Biochemist: The target is spore protein YabP: MAEGTKKDTRHKLTLEDRERMSITGVLDVLSFDEESIIAETEKGMLILRGNNIHVGKLNLDEGEVSIDGAIDSIEYSENGITKTKNSFLNRIFK

The starting nanobody, numbered sequentially along its chain, is: QVQLQESGGGLVQPGGSLRLSCAASGTTISSYIMGWYRQAPGKERELVASINYRGETLYAESVEGRFTISRDNVKNTLYLQMNSLKPEDTAMYYCRDQENQSWGQGTQVTVSS

Structure prediction before any mutation:
């Protein structure tokens, strides 16, 4: 339904009825299962949580992702580039 | 410590098939989210297919129905079966371990007549 005409650096997120999401400006999908999706976007790391979540379409050439499922939360990491989910080792030093 | 080695690329005609392999060491591929990425000339590296720890798969729209990701837990090896290849599938293909953010060196796939 929603479609970008080409790779768009602008990040947009449209959520309909908390069950259908359309996202642009997506660079990568880093993690997925039925409860969560972690995606890298032009504006940081996007973390989605919910139930019965599935990626419907993945077109990273255009930076577009569609998601179906019951969406419970949407979170952005302001330190997404420098504070990735894979930096759990950076606190061993304490 | 994680090492990923891709193989199976080559030159193939449109409509042909190739099977890529990624031998892994220093990680147990069945426990993590593993993926195949590709980078065509002039484009950024993009996710093509991924398989999670439950065996669920995710495919880019451009390859869905033609490519199949799978793994062999005994050999600790990730595969990408590529069928009905098209010239736009020409790219360097990389294996990735998402948890450790490790990449292989890549294997070239060229589809041309």
């Amino acid at each position: 339904m929603a479609e970008g005409t080409k790779k768009d650096t602008r990040h947009k997120l449209t959520l309909e009825d908390r069950e259908r999401m359309s996202i642009t400006g997506v660079l990568d999908v880093l993690s997925f299962d039925e409860e969560s999706i972690i995606a890298e976007t032009e504006k940081g790391m996007l973390i989605l949580r919910g139930n019965n979540i599935h990626v419907g379409k993945l077109n990273l050439d255009e930076g577009e992702v569609s998601i179906d499922g019951a969406i419970d939360s949407i979170e952005y990491s302001e330190n997404g580039i420098t504070k990735t989910k894979n930096s759990f080792l950076n606190r061993i030093f304490k | 410590q994680v090492q990923l080695q891709e193989s199976g690329g080559g030159l193939v005609q449109p409509g042909g098939s190739l099977r890529l392999s990624c031998a892994a060491s220093g990680t147990t591929i069945s426990s993590y989210i593993m993926g195949w990425y590709r980078q065509a000339p002039g484009k950024e590296r993009e996710l093509v297919a991924s398989i999670n720890y439950r065996g669920e798969t995710l495919y880019a729209e451009s390859v869905e129905g033609r490519f199949t990701i799978s793994r062999d837990n005994v050999k600790n090896t990730l595969y990408l079966q590529m069928n009905s290849l098209k010239p736009e599938d020409t790219a360097m293909y990389y294996c990735r371990d998402q948890e450790n953010q490790s990449w292989g060196q890549g294997t070239q796939v060229t589809v041309s007549s």

How does it sit?

Structural biologist: The structures and binding effects here are model predictions, not experimental findings. The binder lies against target strands, with Leu58 of CDR2 packing on the target's Val29, Phe32, Val55 and Leu58. The binder's Ser50 and Asn52 also meet target Phe32, while its Tyr37 and Arg96 engage target Asp28. Framework Lys43 forms a salt bridge with target Asp61.

Biochemist: Take Glu56Ser in CDR2. The glutamate lies near a like charge, target Glu34.

Structural biologist: That design is inferior by the score. The pose changes, and Ser56 hydrogen-bonds to target Asp28. Removing the repulsion apparently does not suffice to favor the original arrangement, so the parent sequence stays.

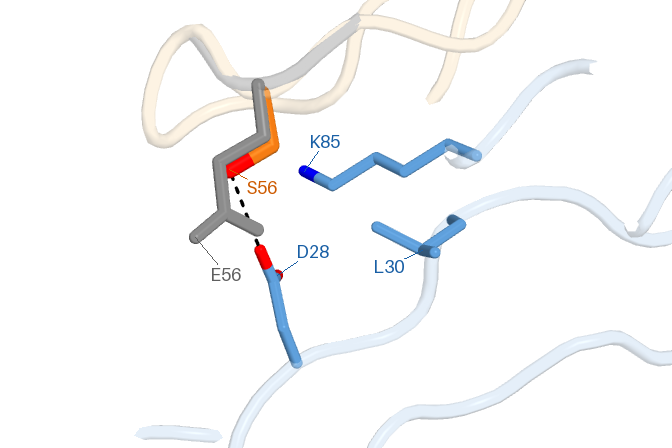
Glu56Ser, with the old binder overlaid on the new pose, showing the old side chain in gray, the new in orange, and target Asp28, Leu30 and Lys85 in blue. In every panel, a dashed line is a polar contact in that particular model; the description keeps to bonds found in a majority of the models.

Biochemist: What about Ile51Thr + Leu58Ile? Ile51 grazes target Phe32, and Leu58 covers the hydrophobic patch around it.

Structural biologist: It underperforms badly in silico, with no reliable binding pose. Isoleucine branches closer to the backbone and may fit the patch poorly, but the threonine could also be responsible.

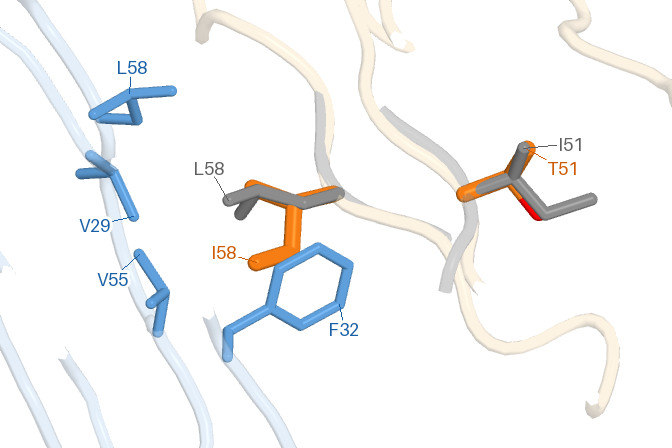
Ile51Thr + Leu58Ile, overlaid on the earlier pose, with target Val29, Phe32, Val55 and Leu58.

Biochemist: Arg96Tyr replaces the CDR3 arginine that pairs with target Asp28.

Structural biologist: It is predicted to be severely damaging, and the binder's placement becomes uncertain. Tyrosine has no positive charge, which suggests that the salt bridge anchors the complex.

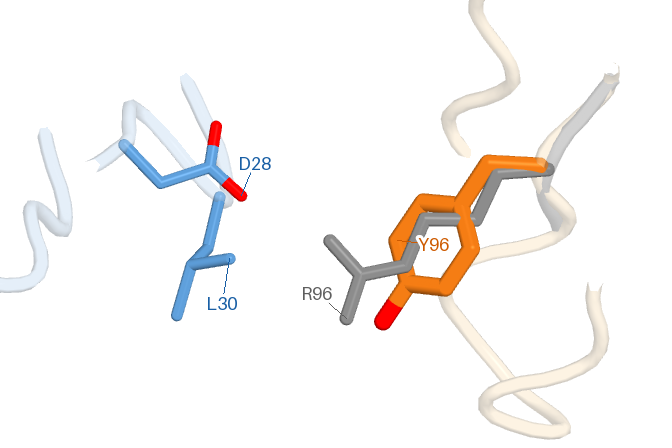
Arg96Tyr, overlaid on the earlier pose, with target Asp28 and Leu30.

Biochemist: And Ser50Met + Ile51Tyr? Ser50 rests against target Phe32, which Ile51 only brushes.

Structural biologist: The pair is expected to reduce affinity sharply, and no convincing complex emerges. Both side chains grow, so crowding is plausible, though I cannot separate their effects.

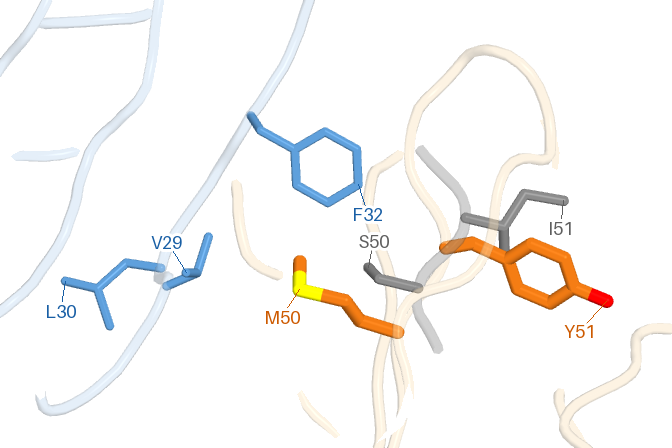
Ile51Tyr + Ser50Met, with target Val29, Leu30 and Phe32.

Biochemist: Consider Ile33Met + Tyr59Arg. Ile33 in CDR1 packs on target Ser31, and Tyr59 in CDR2 skims target Leu58.

Structural biologist: They are predicted to be tolerated, with essentially no change. Met33 spreads across target Leu30, Ser31 and Phe32, while Arg59 stays marginal. The binder's Ser50 loses its packing on Phe32, perhaps cancelling any gain. The parent sequence is retained.

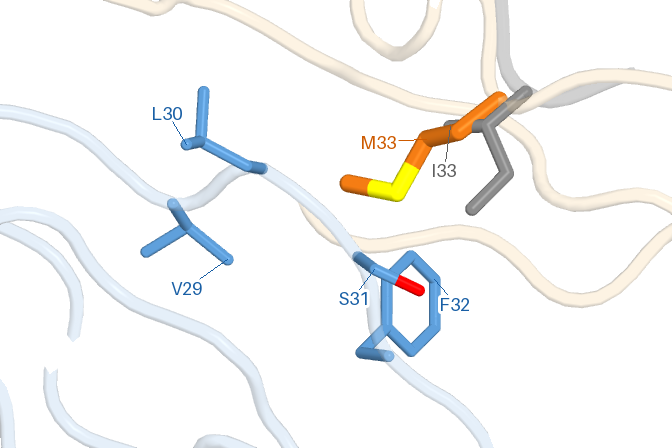
Ile33Met, with target Val29, Leu30, Ser31 and Phe32.

Biochemist: What does Ile33Tyr alone do at that contact with target Ser31?

Structural biologist: It is far inferior by the score and yields no trustworthy pose. A rigid aromatic ring may be too bulky for a space that accepts flexible methionine.

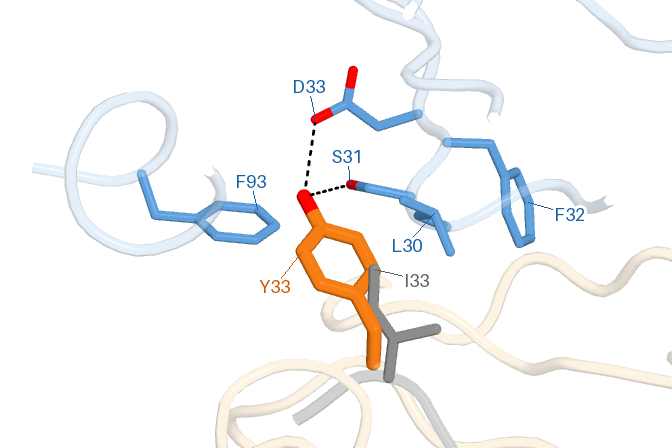
Ile33Tyr, with target Leu30, Ser31, Phe32 and Asp33.

Biochemist: How about Arg96Met + Gln101Ser in CDR3? Arg96 bridges to target Asp28, and Gln101 has no consistent partner.

Structural biologist: This design underperforms heavily in silico, leaving the docking unresolved. Methionine is long but uncharged, so the missing salt bridge is the likely cause, although the serine may contribute.

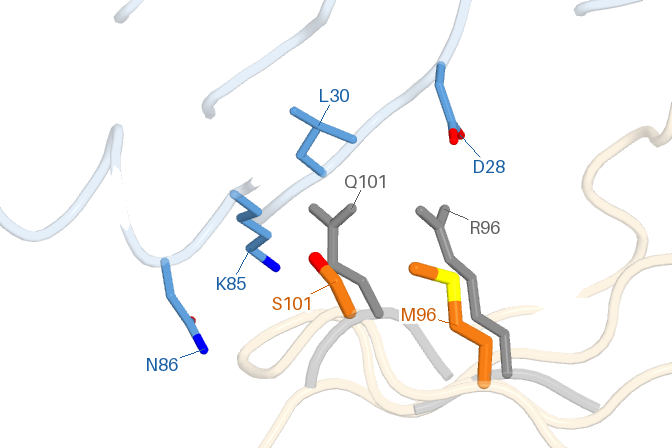
Arg96Met + Gln101Ser, with target Asp28, Leu30, Lys85 and Asn86.

Biochemist: Now Arg54His + Leu58Thr in CDR2. Arg54 lightly touches target Glu34 and Glu35, while Leu58 sits on the hydrophobic patch.

Structural biologist: The combination is predicted to be very damaging, with no dependable pose. Small, polar threonine would probably cover the patch poorly, but this design cannot clear the histidine.

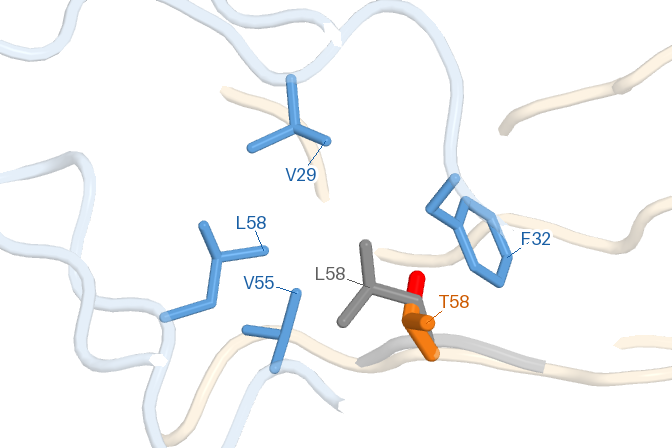
Leu58Thr, overlaid on the earlier pose, with target Val29, Phe32, Val55 and Leu58.

Biochemist: Gln98Trp changes a CDR3 residue that just reaches target Val29 and Leu30.

Structural biologist: It is expected to reduce affinity greatly, and the binder finds no clear placement. The light original contacts do not explain this, though there may be too little room for an indole ring.

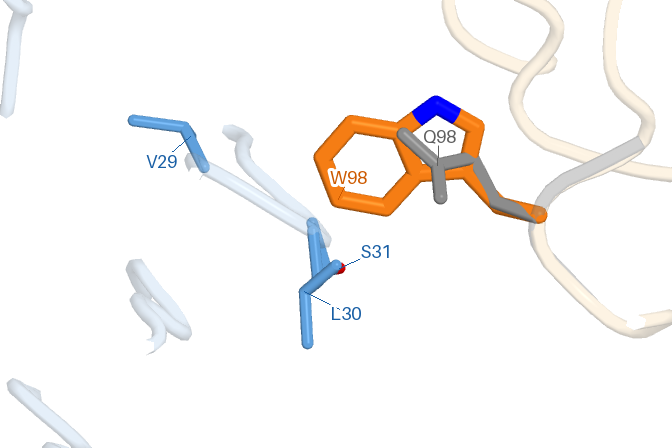
Gln98Trp, overlaid on the earlier pose, with target Val29, Leu30 and Ser31.

Biochemist: And Tyr53Gly + Arg96His? Tyr53 in CDR2 hydrogen-bonds to target Asp33, and Arg96 pairs with target Asp28.

Structural biologist: That is inferior by the score. Neither new residue keeps a stable contact, and framework Glu46 loses a hydrogen bond to the backbone of target Asp61. Glycine has no side chain, and histidine is shorter than arginine and mostly neutral, so either loss could matter.

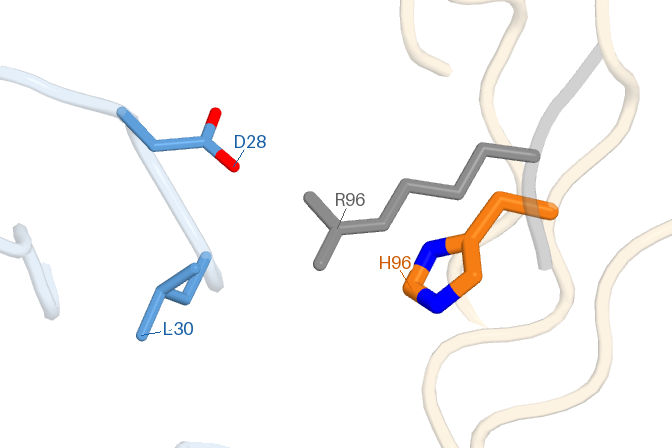
Arg96His, with target Asp28 and Leu30.

Biochemist: What about Arg54His + Glu99Asp? Arg54 brushes target Glu34 and Glu35, and Glu99 in CDR3 grazes target Phe88.

Structural biologist: The pair outperforms the parent sequence in silico, and both edits carry forward. Asp99 forms a salt bridge with Lys85 in a target helix, and the binder's Gln101 now packs on target Ile81. His54 merely skims target Asp33. The shorter acid may be better placed for the lysine, though its effect is not isolated. Since histidine is acceptable here, suspicion in the earlier pairing shifts toward Leu58Thr.

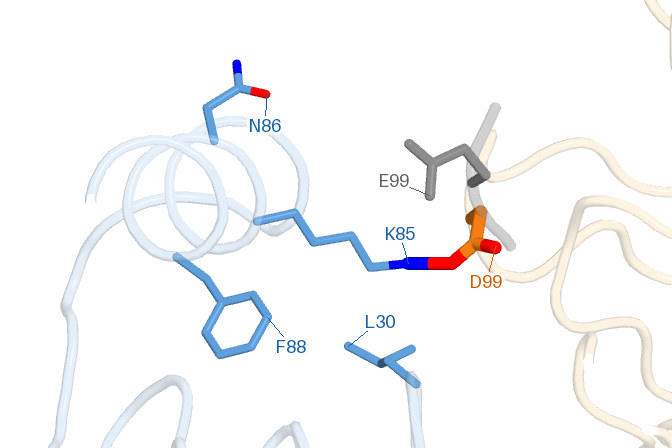
Glu99Asp, with target Leu30, Lys85, Asn86 and Phe88.

Biochemist: Take Ser50Asn + Leu58Lys. Both original residues pack on target Phe32, and Leu58 also covers its hydrophobic neighbors.

Structural biologist: This is far inferior by the score, with no credible pose. Burying lysine's charge against that patch would probably be costly, and asparagine may add crowding.

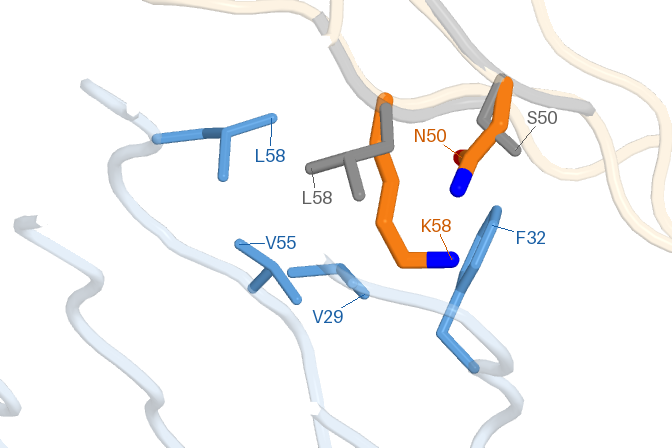
Ser50Asn + Leu58Lys, overlaid on the earlier pose, with target Val29, Phe32, Val55 and Leu58.

Biochemist: Glu56Gln returns to the glutamate beside target Glu34.

Structural biologist: It is expected to enhance affinity and joins the parent sequence. Gln56 hydrogen-bonds to Glu34, in a target loop. The amide seems to turn repulsion into attraction while keeping the reach that serine lacked.

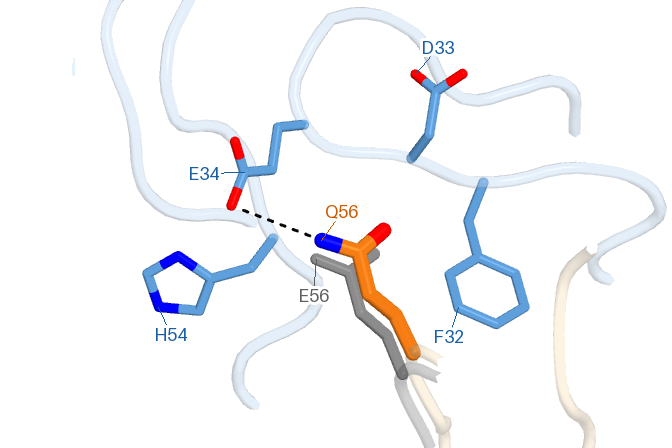
Glu56Gln, with the target's Phe32, Asp33, Glu34 and His54.

Biochemist: And Gln56Lys + Asp99Ser? Gln56 bonds to target Glu34, and Asp99 pairs with target Lys85.

Structural biologist: The design is predicted to be highly damaging. The binder adopts another pose, in which Lys56 forms salt bridges with target Asp28 and Glu40 and packs on Asp28 and Leu30. Ser99 only brushes target Phe32. Lysine may favor a competing acidic site while serine gives up the link to the helix, so new salt bridges need not mean a better complex.

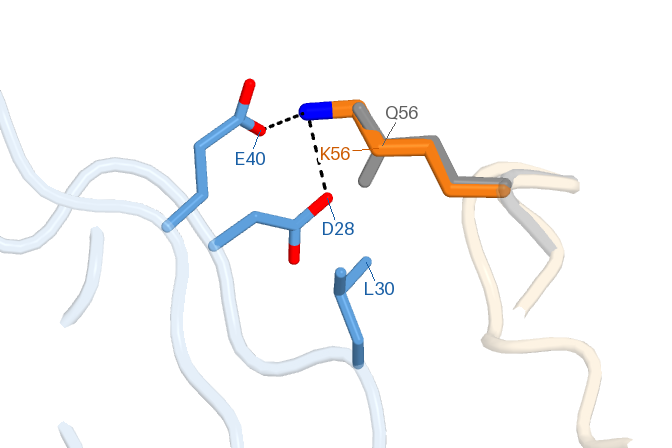
Gln56Lys, with the old binder overlaid on the new pose, and target Asp28, Leu30 and Glu40.

Biochemist: Consider Tyr32Asn + Ile33Val in CDR1. Tyr32 has no regular contact, and Ile33 rests on target Ser31.

Structural biologist: This is superior by the score, so both edits enter the parent sequence. Val33 packs on target Ser31 and Phe32, while Asn32 still has no stable partner. Compact valine may let the strand sit more snugly, but an indirect effect of asparagine on the loop is also possible.

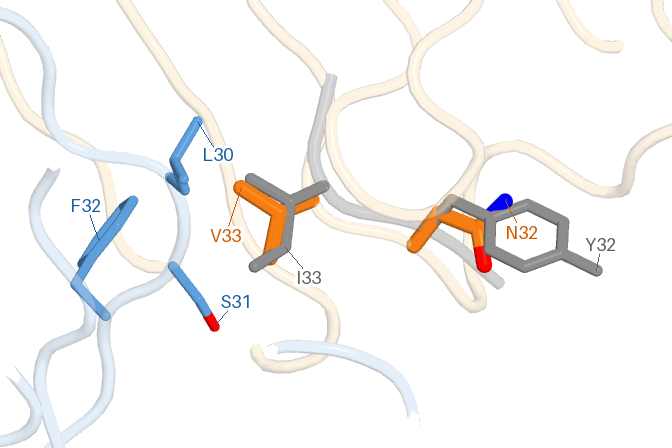
Tyr32Asn + Ile33Val, with target Leu30, Ser31 and Phe32.

Biochemist: What about Leu58Met + Tyr59Leu? Leu58 lies on the hydrophobic patch, and Tyr59 grazes the target's Leu58.

Structural biologist: It underperforms in silico. Met58 meets the same residues, Leu59 remains marginal, and the binder's Gln98 even gains a hydrogen bond to the backbone of target Leu30. The contacts do not explain the decline, though methionine's flexibility might carry a cost.

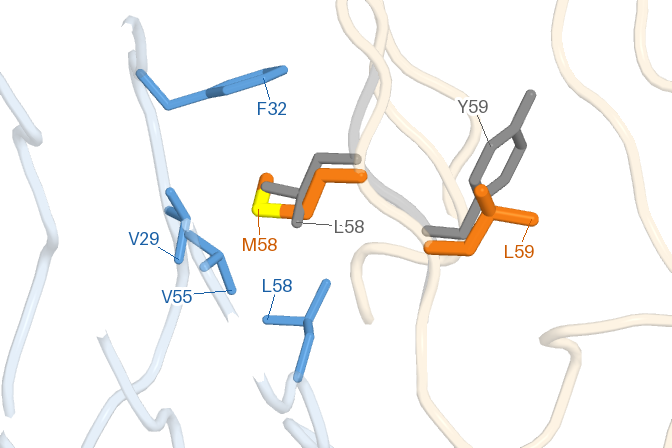
Leu58Met + Tyr59Leu, with target Val29, Phe32, Val55 and Leu58.

Biochemist: And Tyr53Arg + Arg96His? Tyr53 bonds to target Asp33, and Arg96 bridges to target Asp28.

Structural biologist: They are expected to reduce affinity steeply, and no pose is well supported. An arginine near Asp33 apparently cannot make up for losing the one at Asp28, and it may be disruptive itself.

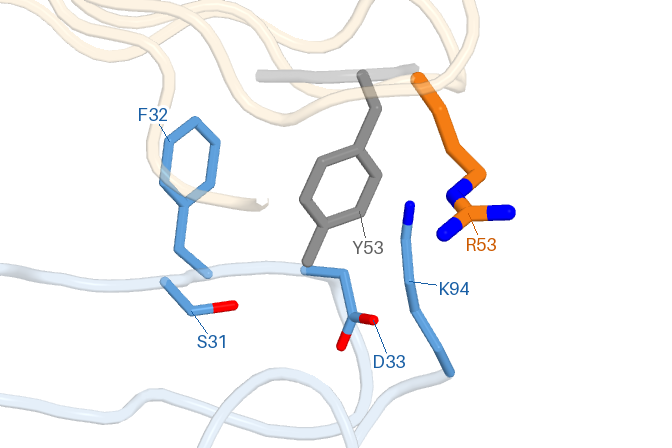
Tyr53Arg, with target Ser31, Phe32, Asp33 and Lys94.

Biochemist: Which design comes out best overall?

Structural biologist: The one carrying Tyr32Asn + Ile33Val + Arg54His + Glu56Gln + Glu99Asp. It is far superior to the start by the score, and its interface is confidently predicted. Its sequence is: QVQLQESGGGLVQPGGSLRLSCAASGTTISSNVMGWYRQAPGKERELVASINYHGQTLYAESVEGRFTISRDNVKNTLYLQMNSLKPEDTAMYYCRDQDNQSWGQGTQVTVSS

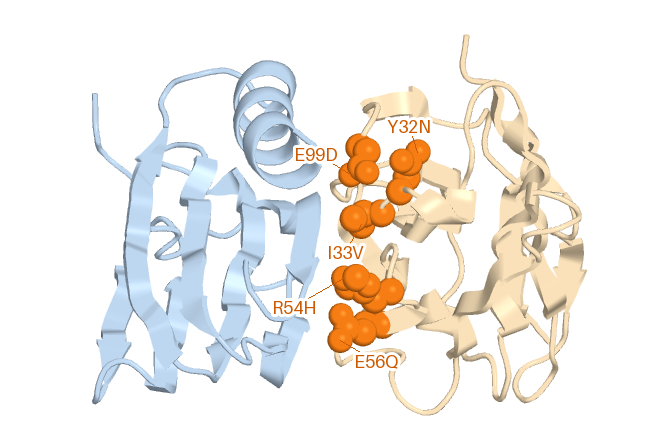
The final complex, with the target in pale blue, the binder in pale orange and the edited side chains as orange spheres.

Biochemist: So what does YabP want from a binder?

Structural biologist: The predictions favor a closely fitting hydrophobic center with well-placed polar partners around it. At the center, binder Leu58 covers the target's Val29, Phe32, Val55 and Leu58, while small Ser50 and compact Val33 meet Phe32. Every design replacing the leucine does worse, although each includes another edit.

Around that center, they favor Arg96 and Tyr37 at target Asp28, Tyr53 at target Asp33, and a neutral amide, Gln56, at target Glu34. Asp99 and Gln101 extend the interface to the target's helical Lys85 and Ile81, and framework Lys43 keeps its salt bridge to target Asp61.

They disfavor losing the arginine at binder position 96, placing large aromatic rings at 33 or 98, and using serine at 56. With less certainty, because the edits are paired, they also argue against enlarging 50, putting polar or charged side chains at 58, and lysine at 56.